# A helical minibinder against the loops of a WbuC cupin domain

An arginine that directly follows a proline marks one end of the binding site, offering both a positive charge and a long aliphatic stem. The rest of the site consists of loops rich in proline and other nonpolar residues. The target is the cupin fold metalloprotein WbuC cupin domain-containing protein from Lentisphaerota, possibly a single domain of it, and the binder is a 66-residue minibinder. All complexes described here are models, and every binding outcome is predicted from them rather than measured.

Target sequence: MKIIDHEKLEELGALAVQAPRKRTHCNLHESLDAPIQRLCVTGEKETVFPPHRHRDKWELSVILKGRASVYIYHEDGSVKESFEMIPGGEALSAIEIPEGIWHNYVFRESGTTLLEVKKGPFTPIAPEDTAPFAGVKPA

Starting binder sequence: FSKAEEKRYLKKLEALYEKAKKEGTIKAWQKFFAFAEEIYTKFEKDPAMEAAAYEIFLKGYDEVTK

The starting design meets the target with its second and third helices. On helix 2, Trp29 and Phe33 rest on target Pro132, Gln30 and Ala34 on target Pro127, and Tyr40 on target Arg21. On helix 3, Glu50, Ala51 and Tyr54 gather around target Pro20 and Arg21, while Phe57 and Tyr61 cover target Val48 and Pro50.

Each variant is built on, and compared with, the best design so far, called the template. All changes are in the binder.

## The surface around target Pro20 and Arg21

The change p.Glu37Ser reduces predicted binding. In the template, Glu37 on helix 2 only grazes target Arg21, and with serine there the binder has no reliably modeled position on the target. Serine is shorter, uncharged and less favorable in a helix, so the loss may reflect weaker attraction to the arginine or a less stable helix. The template is retained.

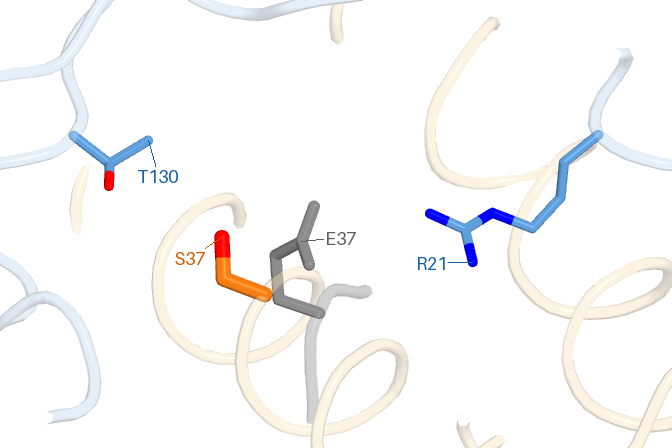
The p.Glu37Ser change near target Arg21 and Thr130, with the old side chain in gray, the new one in orange and target residues in blue. The close-ups each come from a single predicted structure, whose polar contacts are dashed; some don't hold up in repeat predictions, and the text doesn't count them.

A variant combining p.Phe33Leu, p.Pro47Gly and p.Leu58Phe scores below the template and is set aside. Phe33 on helix 2 originally lies against target Pro132, while on helix 3 Pro47 and Leu58 lightly touch target Pro20 and Val48, respectively. The variant's placement is uncertain, so its contacts cannot be read. Removing an aromatic ring from a proline, loosening the backbone with glycine and adding bulk at position 58 could each contribute.

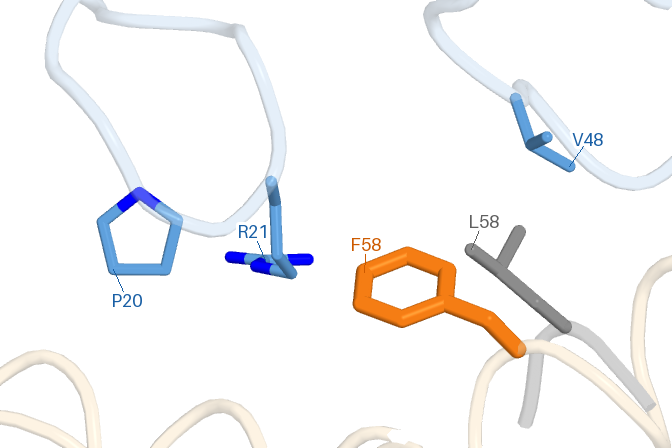
The p.Leu58Phe change with target Pro20, Arg21 and Val48, the variant being superimposed on the earlier design's pose.

With p.Tyr40Phe, predicted binding is improved. Both rings lie against target Arg21 from helix 2, so the tyrosine hydroxyl is dispensable for that contact. Elsewhere, binder Glu37 now meets target Ile125, Thr41 meets target Phe122, and Glu50 gains a hydrogen bond to the Arg21 backbone, although Tyr61 loses target Pro50. Removing the hydroxyl may let this end of the binder settle more closely against the loops. This variant becomes the template.

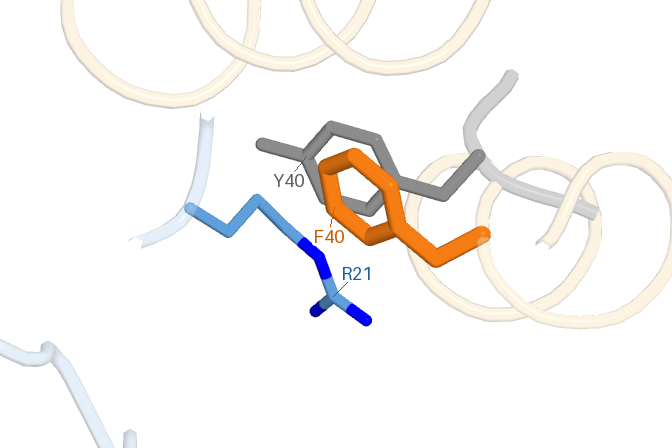
The p.Tyr40Phe change beside target Arg21.

## The target Pro127 loop and the length of helix 3

Predicted binding is essentially unchanged by p.Lys31Glu. Lysine and glutamate at this helix 2 position both rest against target Pro127. The contact probably uses the aliphatic portion that the two side chains share, which would explain why reversing the charge matters little. The template stays as it is.

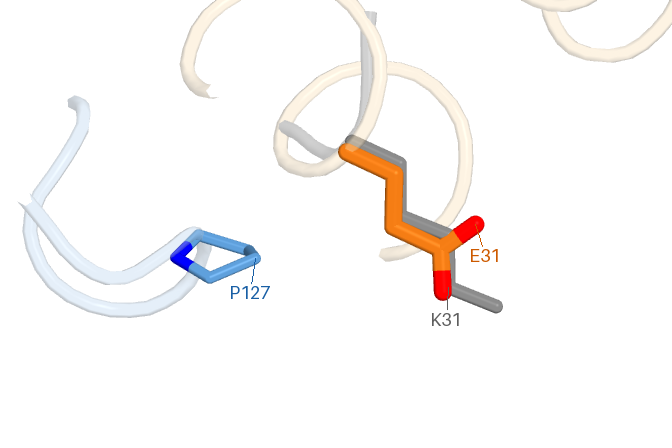
The p.Lys31Glu change beside target Pro127.

Together, p.Gln30Ala, p.Thr41Asp and p.Ala51Asn greatly reduce predicted binding. In the template, Gln30 lies on target Pro127 and hydrogen bonds to the backbone of target Thr130. Thr41 contacts target Phe122, and Ala51 contacts target Pro20. The variant yields no dependable binding arrangement. Alanine cannot make the side-chain hydrogen bond, aspartate brings a charge to an aromatic surface, and asparagine adds polar bulk beside a proline. Any of these could be responsible, and none is carried forward.

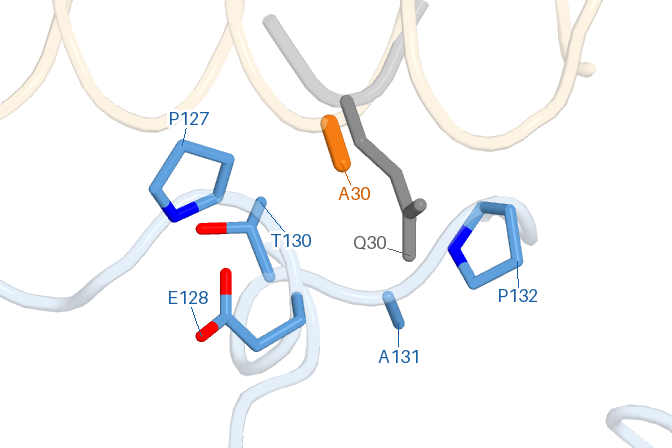
The p.Gln30Ala change with target Pro127, Glu128, Thr130, Ala131 and Pro132.

The p.Leu58Gly variant scores far below the template and is dropped. Leu58 makes only marginal contact with target Val48, yet the glycine variant cannot be placed on the target with confidence. So small a contact seems insufficient to explain the effect. More likely, leucine supports helix 3 and its packing within the binder, whereas glycine leaves a gap and makes the backbone more flexible.

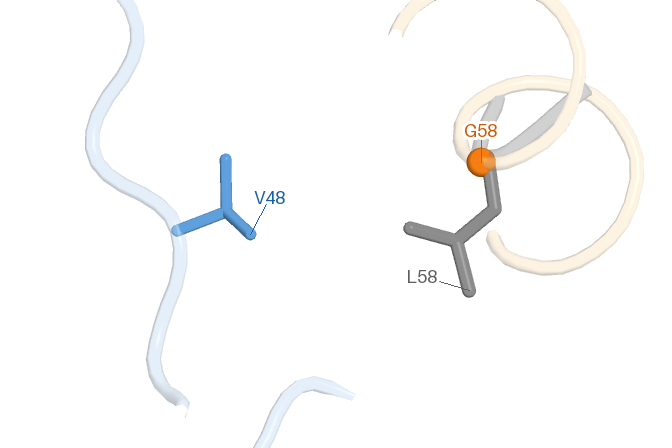
The p.Leu58Gly change near target Val48.

For p.Pro47Lys, predicted binding remains about the same. Pro47, at the start of helix 3, skims target Pro20, and the longer lysine lies against it more fully. The added contact brings no evident benefit, suggesting that this peripheral position contributes little on its own. The template is kept.

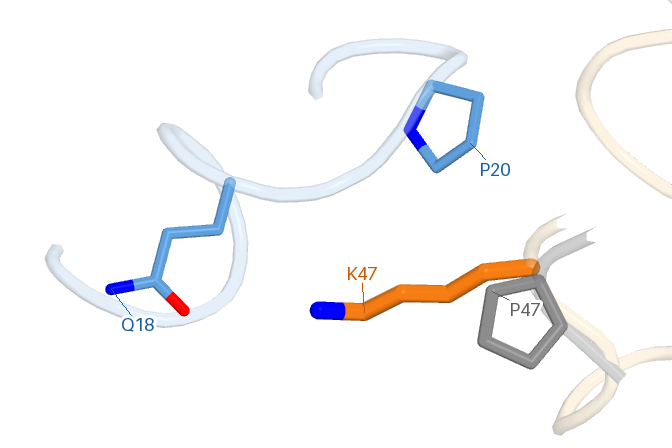
The p.Pro47Lys change near target Gln18 and Pro20.

Combining p.Lys31Glu, p.Glu38Leu and p.Pro47Lys improves predicted binding. Glu31 keeps the contact with target Pro127, and Lys47 brushes target Gln18 and Pro20. Position 38 on helix 2 has no persistent target contact as either glutamate or leucine, so the contacts do not account for the gain. The changes at 31 and 47 are each neutral alone, which raises the possibility that Leu38 stabilizes the binder. It is not tested singly, however, and the effect may require the combination. All three changes enter the template.

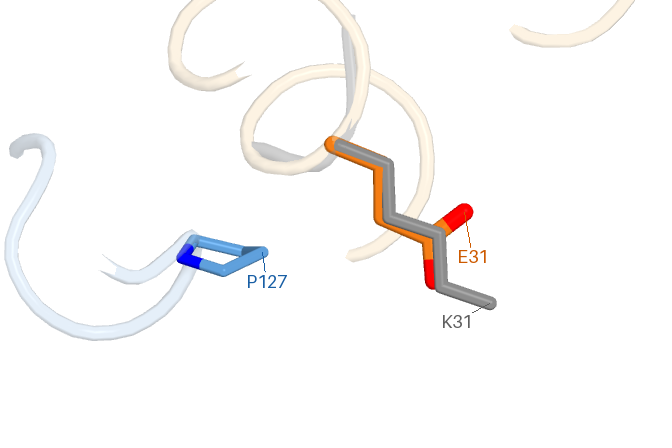
The p.Lys31Glu change, as part of the combined variant, beside target Pro127.

A variant carrying p.Thr41Val, p.Glu50Trp and p.Tyr61Leu scores far below this template and is discarded. Before the changes, Glu50 lies against target Pro20 and Arg21, forms a salt bridge with the arginine and hydrogen bonds to its backbone. Thr41 contacts target Phe122, and Tyr61 spans target Val48 and Lys137. Afterward, the modeled position of the binder is unreliable. Replacing the carboxylate with a bulky indole is a plausible cause, but its effect cannot be separated from those of the other two changes.

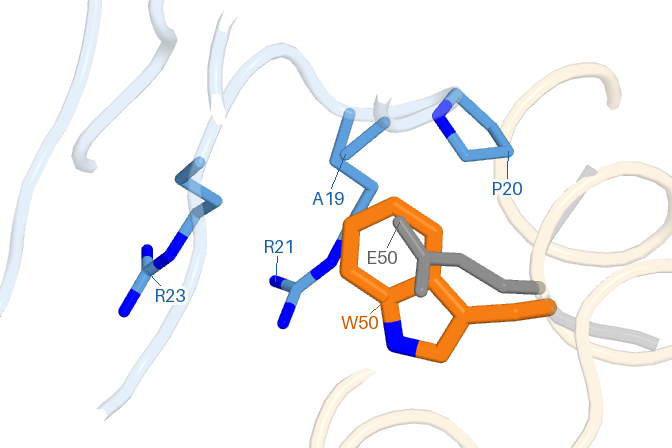
The p.Glu50Trp change with target Ala19, Pro20, Arg21 and Arg23, the variant being superimposed on the earlier design's pose.

## The end of helix 3 and target residues 127 to 138

The change p.Val64Glu reduces predicted binding. Val64, near the end of helix 3, makes a slight contact with target Ala134. Glutamate reaches target Pro132, Phe133 and Ala134 but touches each only lightly, and binder Thr65 gains a hydrogen bond to target Lys137. That bond evidently does not compensate, perhaps because a carboxylate is poorly suited to this nonpolar stretch of loop. The template retains valine.

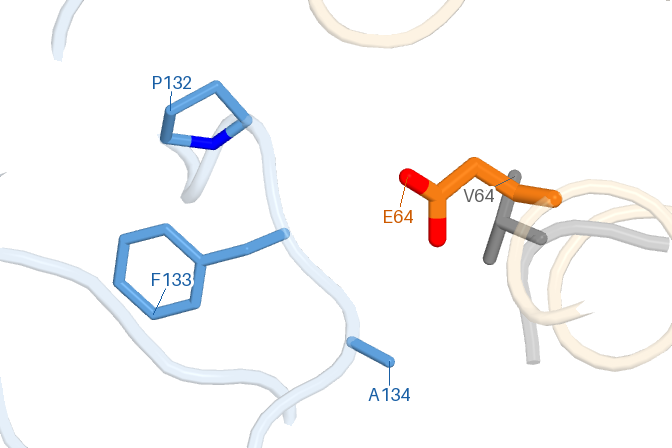
The p.Val64Glu change near target Pro132, Phe133 and Ala134.

With p.Tyr61Phe, the design scores below the template. Phenylalanine preserves the tyrosine's contacts with target Val48 and Lys137 and adds one with target Ala134, so lost packing does not explain the result. The hydroxyl may be useful at this edge of the site, near the lysine or in solvent, although no specific hydrogen bond is identified. Tyrosine is kept.

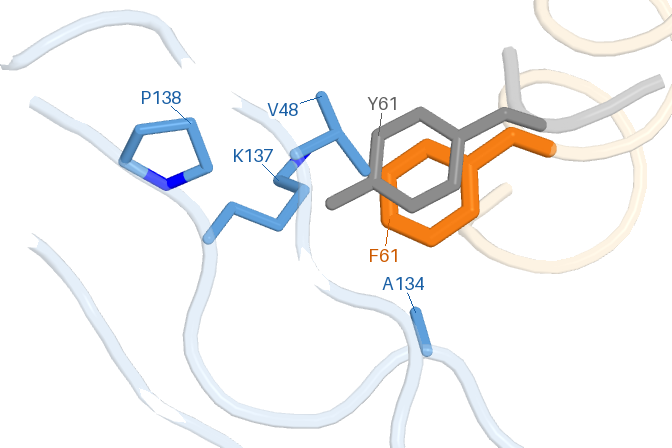
The p.Tyr61Phe change with target Val48, Ala134, Lys137 and Pro138.

Predicted binding is sharply reduced when p.Gln30Lys, p.Ala51Ser and p.Leu58Ile are made together. These changes affect the glutamine that contacts target Pro127 and the Thr130 backbone, the alanine against target Pro20, and the leucine near target Val48. No convincing complex emerges. Lysine lacks the amide group, serine is more polar than alanine, and the branching of isoleucine suits a helix less well than leucine. This variant cannot apportion the loss among them, and the template stands.

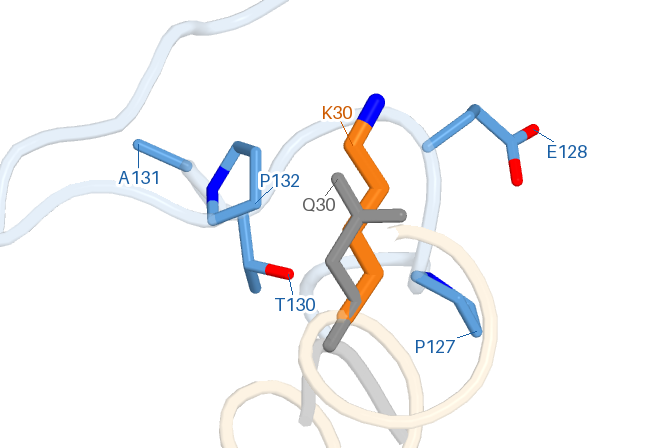
The p.Gln30Lys change, as part of the combined variant, with target Pro127, Glu128, Thr130, Ala131 and Pro132.

The p.Tyr61Val variant scores below the template and is not adopted. Where tyrosine lies against both target Val48 and Lys137, valine loses the former and hardly reaches the latter. Taken with the phenylalanine result, this suggests that position 61 benefits from both the reach of the ring and its polar tip.

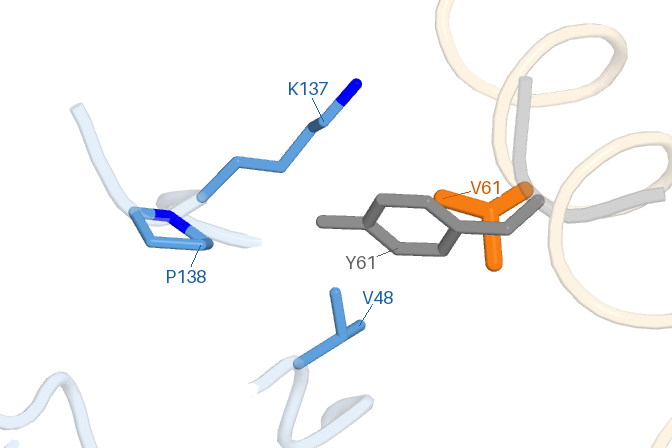
The p.Tyr61Val change with target Val48, Lys137 and Pro138.

With p.Val64Phe, predicted binding is greatly improved. In place of valine's glancing contact with target Ala134, the ring packs against target Ala131 and Phe133. On helix 2, Gln30 gains a hydrogen bond to the backbone of target Pro127, and both Gln30 and Phe33 now contact target Ala131. Phe33 loses its contact with target Thr130, and the salt bridge between binder Glu50 and target Arg21 is lost. A large nonpolar side chain appears to fill space that valine leaves open and glutamate suits poorly, helping both helices hold the same loop. This variant becomes the template.

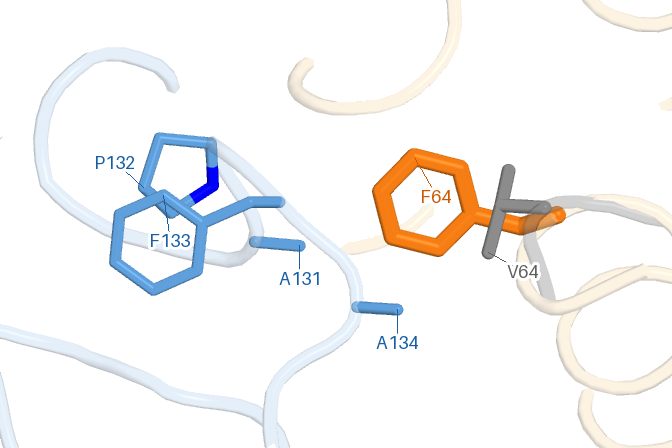
The p.Val64Phe change with target Ala131, Pro132, Phe133 and Ala134.

## Helix 1 and the loop-facing side of helix 2

The change p.Glu14Leu greatly reduces predicted binding. Position 14 lies on helix 1 and has no lasting target contact with either side chain. At the interface, Gln30 loses its hydrogen bond to the target Pro127 backbone and its contact with target Ala131. Meanwhile, the Glu50 salt bridge to target Arg21 returns, Tyr61 regains target Pro50, and Phe64 meets target Pro132. The effect is presumably indirect, perhaps a shift in how the helices pack, and the contacts do not reveal how it arises. Glu14 is retained.

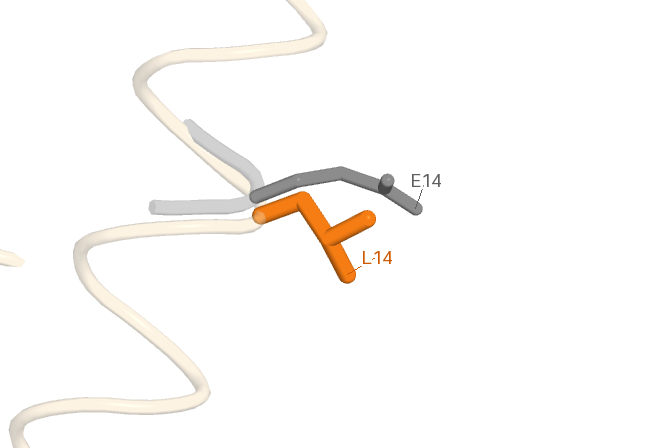
The p.Glu14Leu change, with no target residue close enough to be drawn.

Made alone, p.Gln30Lys scores far below the template and is not kept. Glutamine hydrogen bonds to the backbone of target Pro127 and Thr130 while lying against Pro127, Ala131 and Pro132. Lysine contacts target Pro127, Thr130 and Pro132 but forms neither hydrogen bond. Binder Phe33 and Phe64 also lose target Ala131, and the return of the Glu50 salt bridge does not offset these losses. The amide seems to fix the loop where the aromatic rings can reach it. This is consistent with the poor predictions for both earlier variants that replace Gln30.

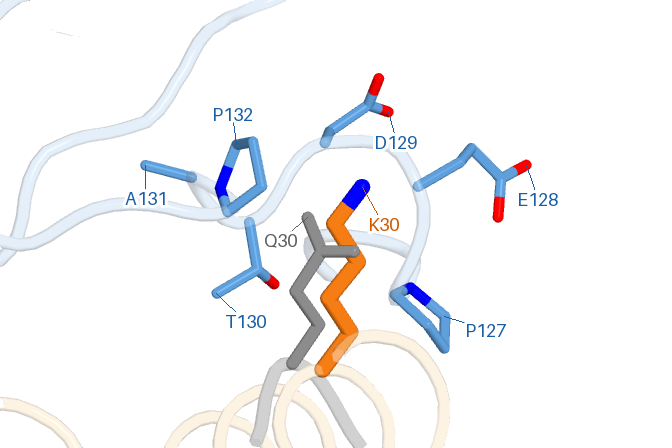
The single p.Gln30Lys change with target Pro127, Glu128, Asp129, Thr130, Ala131 and Pro132.

## The interface as a whole

The best design carries p.Lys31Glu, p.Glu38Leu, p.Tyr40Phe, p.Pro47Lys and p.Val64Phe. Its predicted binding is far above that of the starting design, and its interface is modeled with confidence.

Final binder sequence: FSKAEEKRYLKKLEALYEKAKKEGTIKAWQEFFAFAELIFTKFEKDKAMEAAAYEIFLKGYDEFTK

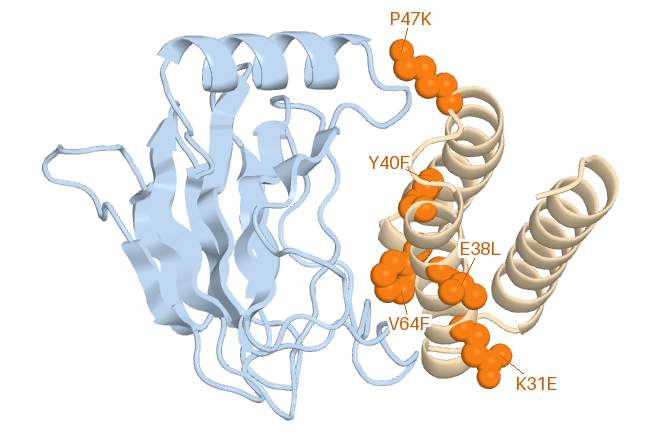
The whole final complex, with the target in pale blue, the binder in pale orange and side chains that differ from the start as orange spheres.

The predictions favor a binder that holds the target loop from Pro127 to Phe133 with both hydrogen bonds and nonpolar packing. Binder position 30 calls for glutamine, whose amide engages the loop backbone, and position 64 for a large nonpolar ring against target Ala131 and Phe133. Ile26, Phe33 and Ala34 complete this surface, while position 31 accepts either charge.

Around target Pro20 and Arg21, the models favor phenylalanine over tyrosine at binder position 40, alongside Glu50, Ala51 and Tyr54, although those three are not tested individually. The Glu50 salt bridge appears less important than the hold on the Pro127 loop. Glu37 and Thr41 cover target Ile125 and Phe122, Phe57 covers target Val48 and Pro50, and position 61 does best as tyrosine between target Val48 and Lys137.

The predictions argue against lysine at binder position 30, serine at 37, phenylalanine or valine at 61, and glutamate at 64. They also favor keeping Glu14 and Leu58, which have little or no contact with the target but may maintain the helical framework that presents the interface.